# Minibinder design against a Bacteroidota lipocalin-like domain-containing protein

Target sequence: MTLKNKLIPISLILAIMIFVSCQRNNLNNNPSQAKNTKINKREFSIDTFSTFPPEINGCSCYFSNDSIEFKKGGYIYIEDFEGTSFLKINGTLTKFILTDAKEIDSLTTLSKYKSKSLNMTLEIKDGKQSGDETSLKTGKITITDKKGKIITKTFYGECGC

Starting binder: SEEARKKKVAKLKKKFKKALGEFYDRLLKGEDPNSPAMQAFREAEQKVEDRIEQKAQGGMSVKELVRKLLVLFFQEMNQ

Folding the sequences together gives this model.
């Protein structure tokens, strides 16, 4: 899926970045297409998993659909603080790599990740300390595929050592 | 102690470079070394590395600091 659609040359991407820094209203392609999608194709799902990926040791973030699932050890998102995260998409544990991040206020970080075929935006809001080296986190995960299908989930969880 | 701080700085540099290598492999592999994107990458990397010793002085853990360094890198890269 993802590899067959990599026909866009890298130089075109760089040209778009240069334009954005110089002129804001000069862009031709506006992908404001949200509505599609009464196509008869099943949506992808974000599944719960309980086993930490083997790559993740020590300090991590581990987020769940809500506090009830969190207490049961059911997660939808686990990361290592070092630019790698995992979600289970349509039953497959999927690795994502950090590709952008910024602090949008003193308590909130917005990050973007990519897998081979999916884009993810992660908004994390800092919460209270929950243990000696742990703190609560809430926020939103948005995953988009190349056809513009979008899944958004709120989460409850914890980051810590 | 000064020895602990030096070890912390070295570990931060190593982990930070590893994380940037993953980003490079996913998004920049094959890019012209002299392109504006590669220049922005190298400049952002250097600016963040120059601040690692200052950032290492606090009590924050190495992994938390790596996360903060990555945020700074992307803010510098995307200016």
């Amino acid at each position: 899926m993802t590899l067959k659609n990599k026909l866009i040359p890298i130089s075109l991407i760089l040209a778009i970045m240069i334009f954005v820094s110089c002129q804001r209203n000069n862009l031709n392609n506006n992908p404001s297409q949200a509505k599609n999608t009464k196509i008869n194709k099943r949506e992808f799902s974000i599944d719960t998993f309980s086993t930490f990926p083997p790559e993740i040791n020590g300090c991590s973030c581990y987020f769940s659909n809500d506090s009830i699932e969190f207490k049961k050890g059911g997660y939808i998102y686990i990361e290592d603080f070092e630019g790698t995260s995992f979600l289970k998409i349509n039953g497959t544990l999927t690795k994502f790599i950090l590709t952008d991040a910024k602090e949008i206020d003193s308590l909130t970080t917005l990050s973007k990740y990519k897998s081979k075929s999916l884009n993810m935006t992660l908004e994390i809001k800092d919460g209270k300390q929950s243990g000696d080296e742990t703190s609560l986190k809430t926020g939103k995960i948005t995953i988009t595929d190349k056809k513009g299908k979008i899944i958004t989930k709120t989460f409850y969880g914890e980051c810590g050592c | 102690s000064e020895e602990a701080r030096k070890k912390k700085v070295a570990k931060l540099k190593k982990k930070f470079k590893k994380a940037l290598g993953e980003f490079y492999d996913r998004l920049l592999k094959g890019e012209d070394p002299n392109s504006p994107a590669m220049q922005a990458f190298r400049e952002a990397e250097q600016k963040v590395e120059d601040r690692i010793e200052q950032k290492a002085q606090g009590g924050m853990s190495v992994k938390e600091l790596v996360r903060k360094l990555l945020v700074l890198f992307f803010q510098e890269m995307n200016q």

Every structure and binding outcome here comes from computation, and nothing has been measured.

## 1. R26K

Binder R26, in helix 1, rests against target I97 and hydrogen-bonds to the backbone of target K114. With R26K, the candidate is predicted to bind about as strongly as its parent, the starting binder, which stays. Lysine keeps the positive charge and simply leans on K114, suggesting that arginine's particular contacts are dispensable here.

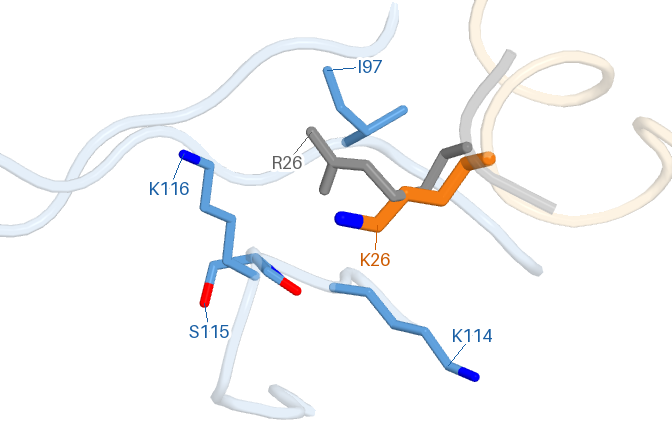
R26K near target I97 and K114, with the old side chain gray, the new one orange and target residues blue. Only one of the repeated predictions is pictured each time, with dashes for its possible hydrogen bonds; the text goes by what most predictions agree on, which may be fewer bonds.

## 2. K6E, K63G

Binder K6 has no lasting target contact, while K63, in helix 3, lies against target C59, F81 and E82 and hydrogen-bonds to the N57 and C59 backbone. Introducing both swaps has little effect on predicted binding, so the parent stays. E6 makes no contact either, and G63 only grazes target C59, F81 and C161. The lysine's hydrogen bonds appear expendable.

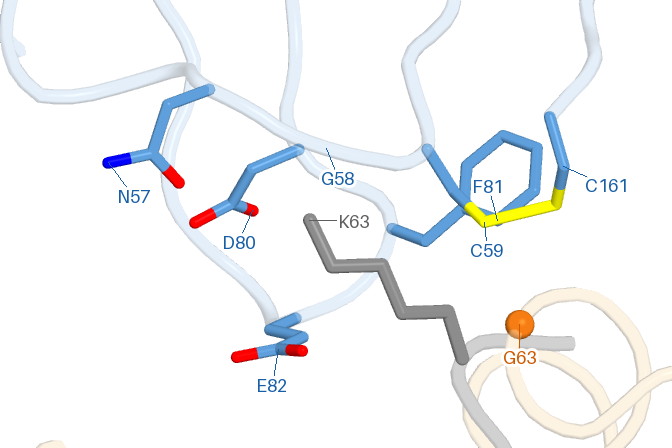
K63G beside target N57, C59, F81 and E82.

## 3. R26K, K63G, Q75E

This candidate combines the swaps at 26 and 63 with one at helix 3's Q75, which touches target K102. I'd call the trio a winner for predicted binding, and it becomes the parent.

The binder repositions: its A19 meets target E82 and its E64 forms a salt bridge with target K137, while the swapped residues make only light contacts. Glutamate at 75 may suit the nearby positive K102, but no candidate isolates that swap.

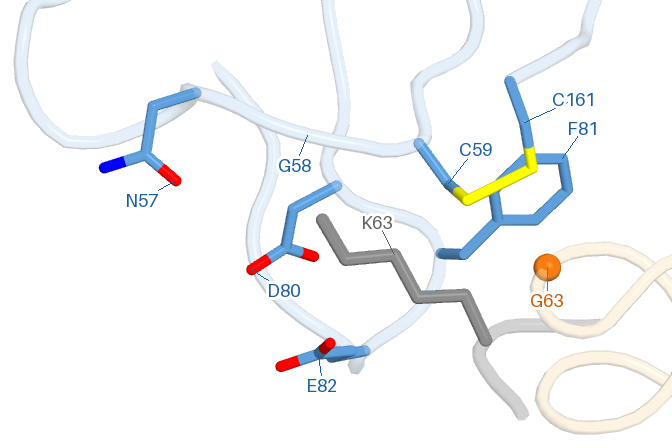
K63G with target C59, F81, E82 and C161.

## 4. F23L, E49L

Binder F23, in helix 1, sits against target T99, and E49, in helix 2, has no regular partner. The candidate with both leucines is predicted to bind more strongly and becomes the parent.

L23 brushes target I97 and L98, and L49 stays out of contact. The binder moves, bringing its R67, V71 and E75 against target E79, A101 and K102, respectively. A smaller residue at 23 may let helix 3 settle, though either swap could be responsible.

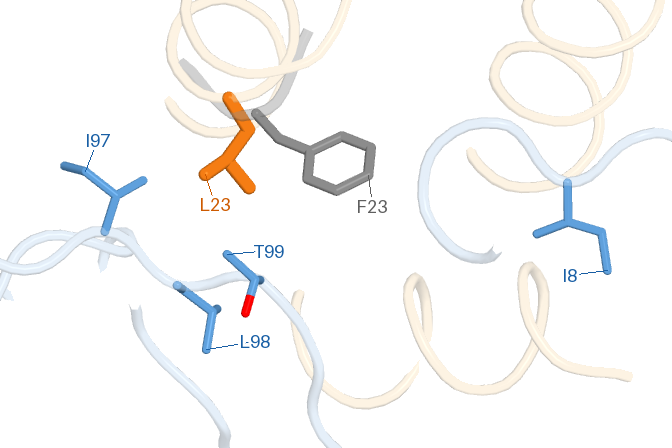
F23L near target I97, L98 and T99.

## 5. F41M, L70K

Binder F41, in helix 2, makes no consistent contact, while L70, in helix 3, nestles against target E82 and L98. Together, the swaps impair predicted binding, and the parent stays.

In a changed pose, M41 reaches target I8, and K70 touches target M17, F81 and L98 and forms a salt bridge with E79. Binder R67 no longer packs against E79. Placing a charge among hydrophobic side chains may cost more than the bridge repays, although F41M could contribute.

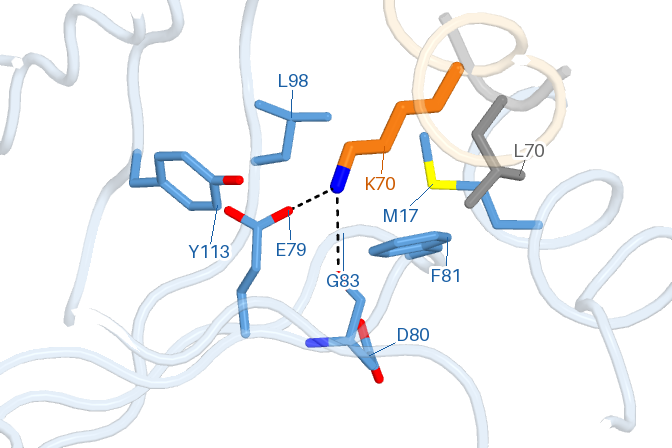
L70K among target M17, E79, F81 and L98.

## 6. L23D

Binder L23 lightly contacts target I97 and L98. I'd call L23D a heavy loser for predicted binding, and it is dropped. The candidate cannot be placed reliably on the target. A charged carboxylate is probably a poor match for these hydrophobic neighbors.

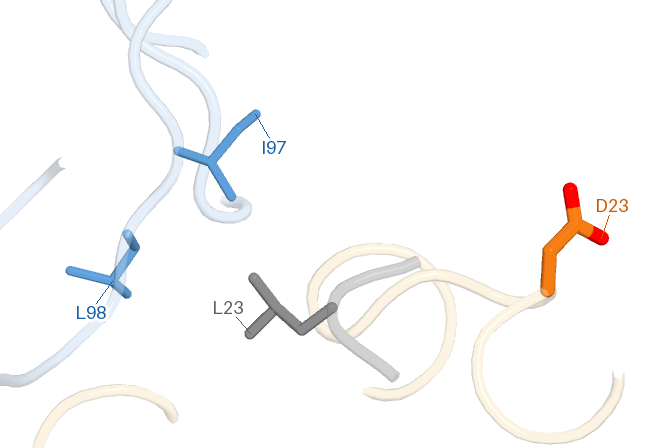
L23D near target I97 and L98, with the variant overlaid on the parent's pose.

## 7. R67I

Binder R67, in helix 3, lies along target E79 and F81 and forms a salt bridge with E79. The isoleucine candidate is predicted to bind far more weakly, so arginine stays. I67 still touches F81, but the bridge is gone and binder L70 loses target E82. Hydrophobic contact alone apparently cannot replace arginine's reach and charge.

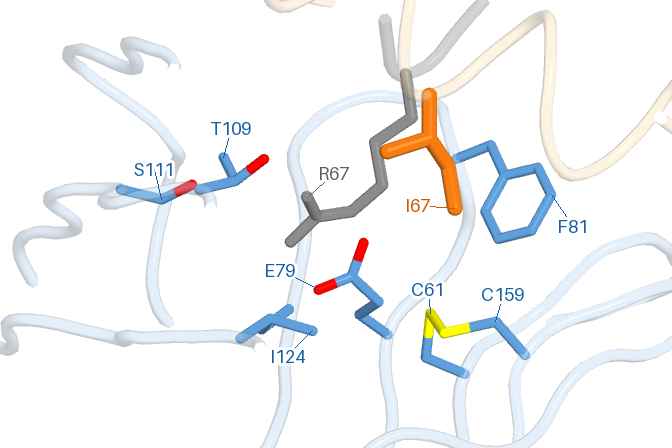
R67I with target E79 and F81.

## 8. P36A, E75N

Binder P36, in helix 2, skims target K6. Binder E75 rests on target K102 and hydrogen-bonds to the E103 backbone. Introducing these swaps weakens predicted binding, and neither is kept. A36 has no lasting contact, and N75 only brushes target A101 and K102. The shorter, neutral asparagine may fail to hold this edge, though losing the proline could also matter.

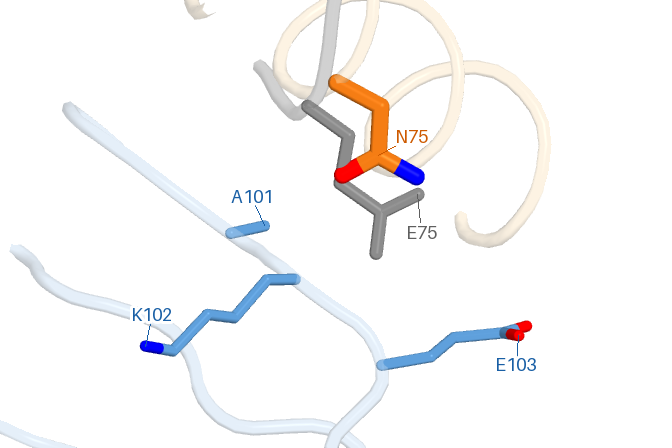
E75N beside target A101, K102 and E103.

## 9. F41V, F74N, E75R

Binder F41 has no regular partner, F74 in helix 3 covers target L98 through A101, and E75 holds target K102 and the E103 backbone. I'd call this set a big loser for predicted binding, and the parent stays. No dependable bound arrangement emerges. Removing the broad aromatic ring and putting a positive charge beside K102 are both plausible causes, and F41V cannot be excluded.

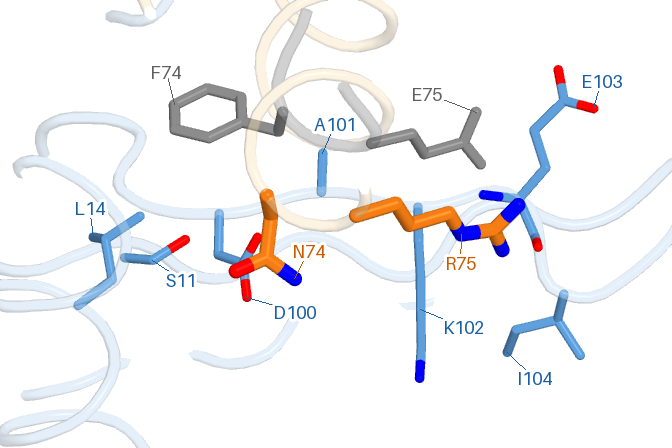
F74N and E75R near target D100, A101, K102 and E103, with the variant overlaid on the parent's pose.

## 10. K26R, G63K

Binder K26 touches target I97, close to the like-charged K95, and G63 grazes target C59 and F81. With both starting residues restored, the candidate is predicted to bind far more weakly and is set aside.

R26 adds a hydrogen bond to target T84, and K63 presses against C59 and F81, so the contacts do not explain the drop. Residues that suited the starting pose may fit the present one less well.

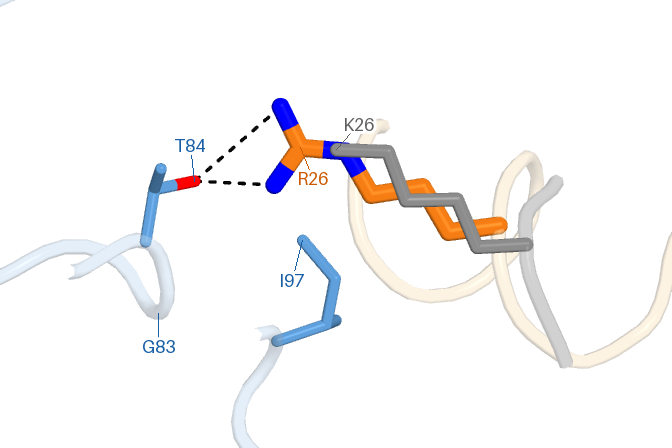
K26R near target G83, T84 and I97.

## 11. L23M

Binder L23 sits at the edge of target I97 and L98. Introducing methionine sharply impairs predicted binding, so leucine stays. M23 holds no consistent contact, and binder R67 loses its packing against target E79. Since both aspartate and methionine fare badly, leucine's shape may matter as well as its hydrophobicity.

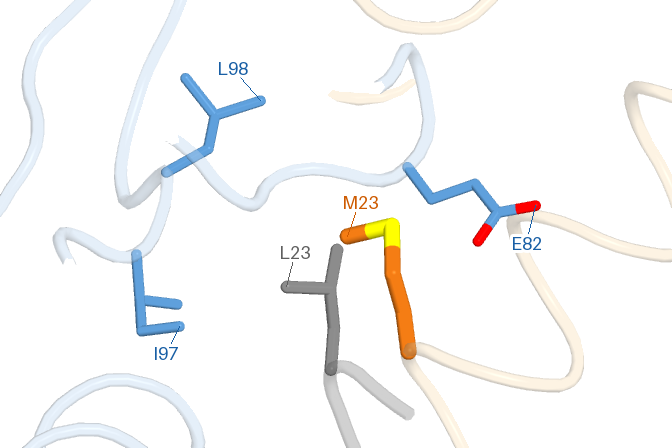
L23M with target E82, I97 and L98.

## 12. M60I

Binder M60 lies in the loop before helix 3, with no persistent target contact. I'd call M60I a winner for predicted binding, and this candidate becomes the parent. I60 has no target partner either, so contacts offer no explanation. The branched side chain might steady the loop.

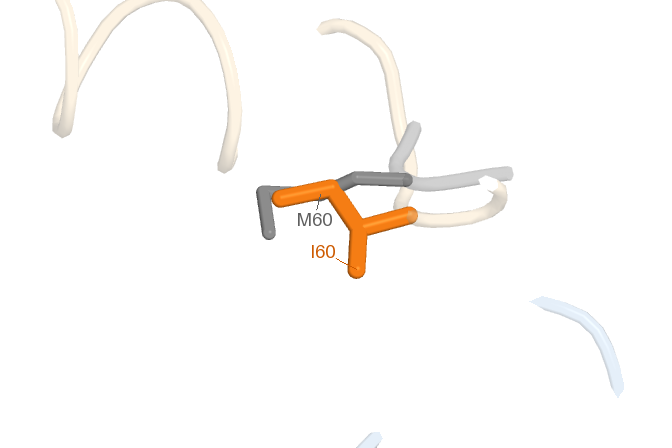
M60I, with no target residue close enough to draw.

## 13. A4E, G21A

Binder A4 and G21 are in helix 1, and neither engages the target. The candidate is predicted to bind about as strongly as the parent, which stays. E4 and A21 also remain out of contact, which probably explains the tolerance.

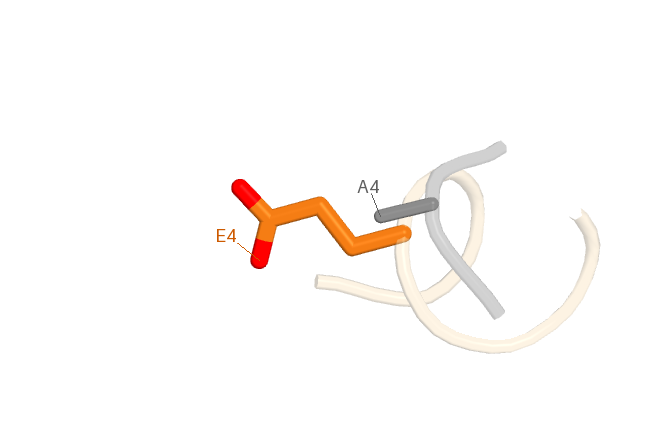
A4E, with no target residue within drawing range.

## 14. E22K, Y24E, E53P

Binder E22 sits near the like-charged target E82, while Y24 and E53 have no regular target partners. Together, the swaps greatly impair predicted binding and are discarded.

K22 meets E82 as the binder moves, and binder K15 and K26 form salt bridges with target E133 and D80. However, binder A19, K26 and E64 lose target E82, I97 and F81, respectively. E24 and P53 make no contact, but proline within helix 2 could distort the fold.

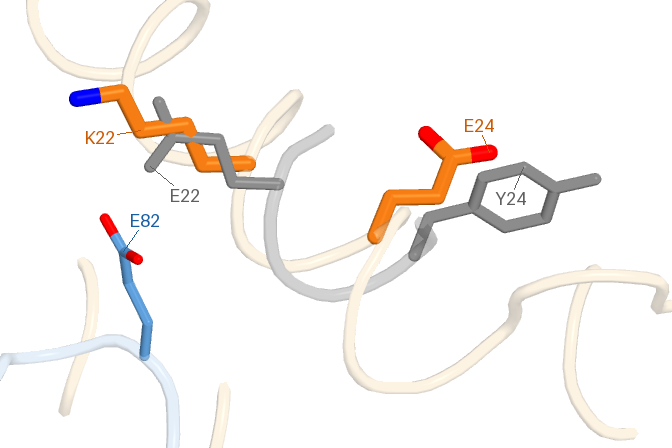
E22K and Y24E with target E82, with the parent overlaid on the new pose.

## 15. Q79N

The binder's terminal Q79 just reaches target K6. I'd call Q79N neutral for predicted binding, and the parent stays. The shorter asparagine loses that faint contact, which seems to contribute little.

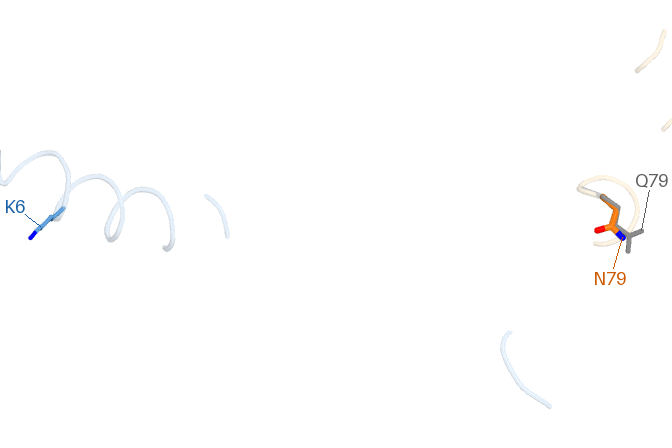
Q79N near target K6.

## 16. K26H, L28M, L70Y

Binder K26 touches target I97, loop residue L28 touches target L12, and L70 lies against target E82 and L98. This candidate is predicted to bind far more weakly, so the parent stays.

H26 keeps I97, M28 loses L12, and Y70 keeps L98 while hydrogen-bonding to the target's F81 and G83 backbone. The binder reorients, and its E64 and R67 leave F81. Tyrosine's bulk may force the move, though the swaps are not separated.

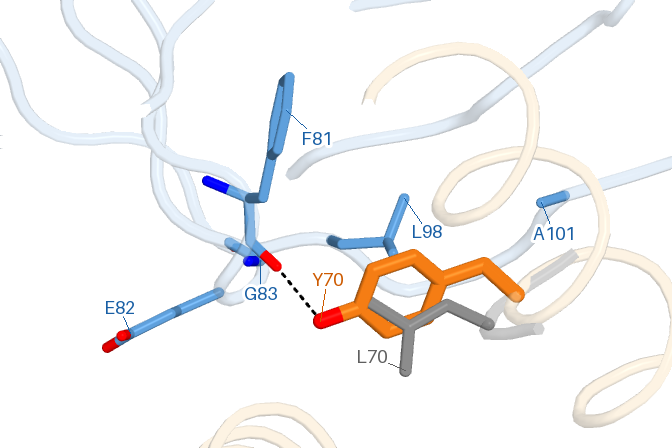
L70Y with target F81, E82, G83 and L98.

## 17. L70Y, M77L

Binder L70 contacts target E82 and L98, and M77, late in helix 3, skims target P9. Introducing the pair strongly impairs predicted binding, and neither is kept.

L77 loses P9. Y70 makes the same backbone hydrogen bonds as before, and binder E64 and R67 again leave target F81. The repeated pattern points toward tyrosine, although it is never tested alone.

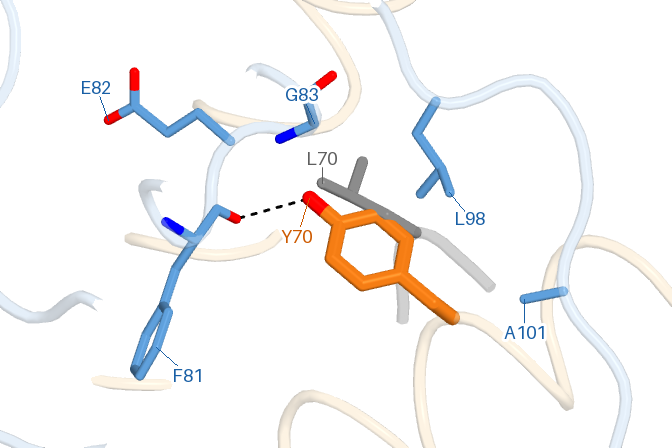
L70Y beside target F81, G83 and L98.

## 18. R67V, Q79G

Binder R67 forms a salt bridge with target E79 and lies against F81, while binder Q79 grazes target K6. I'd call this pair a clear loser for predicted binding, by a wide margin, and the parent stays. The candidate has no trustworthy placement. Valine, like isoleucine, cannot pair with E79, making it the likelier cause.

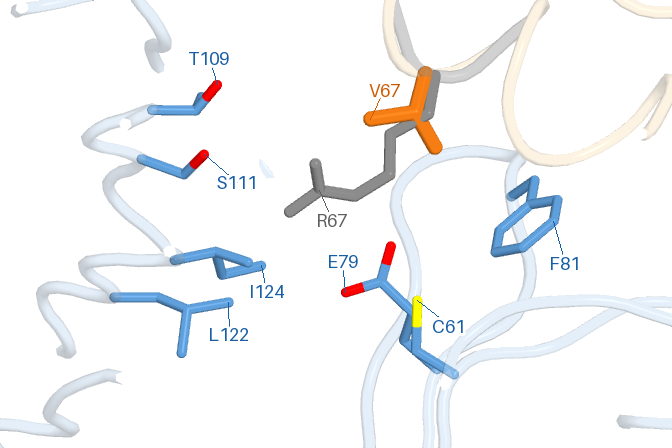
R67V near target E79 and F81.

## The best design

Candidate 12 is the overall best, predicted to bind far better than the start through a confidently modelled interface. It carries F23L, R26K, E49L, M60I, K63G and Q75E.

Final sequence: SEEARKKKVAKLKKKFKKALGELYDKLLKGEDPNSPAMQAFREAEQKVLDRIEQKAQGGISVGELVRKLLVLFFEEMNQ

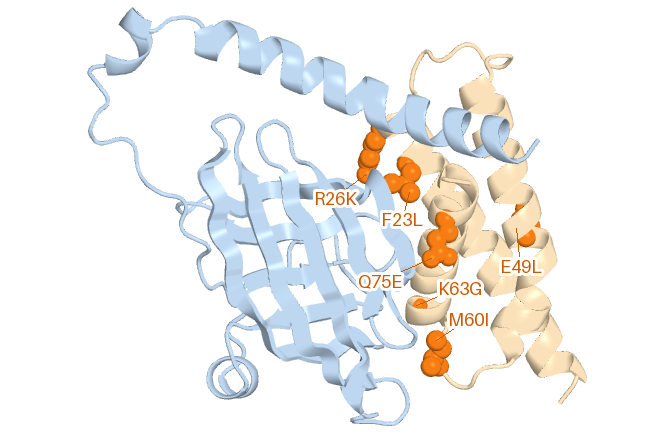
The final complex, with the target pale blue, the binder pale orange and side chains that differ from the start as orange spheres.

## What this target wants

The predictions favor an interface carried by binder helix 3. The clearest preference is R67, long and positive, pairing with target E79 and lying against F81. L70, V71 and F74 supply hydrophobic contact along target L98 to K102. Around them, binder E64 and K68 form salt bridges with target K137 and D126, E75 meets target K102 and the E103 backbone, and N78 hydrogen-bonds to target D100.

Elsewhere, they favor leucine at binder position 23, isoleucine at 60, and K26 together with G63. They argue against aspartate or methionine at 23 and short, branched hydrophobic residues at 67. Evidence from combined swaps also cautions against lysine or tyrosine at 70, giving up F74 or E75, and proline within helix 2. New salt bridges and hydrogen bonds bring no predicted gain in the candidates that lose helix 3's established contacts with target E79 or F81.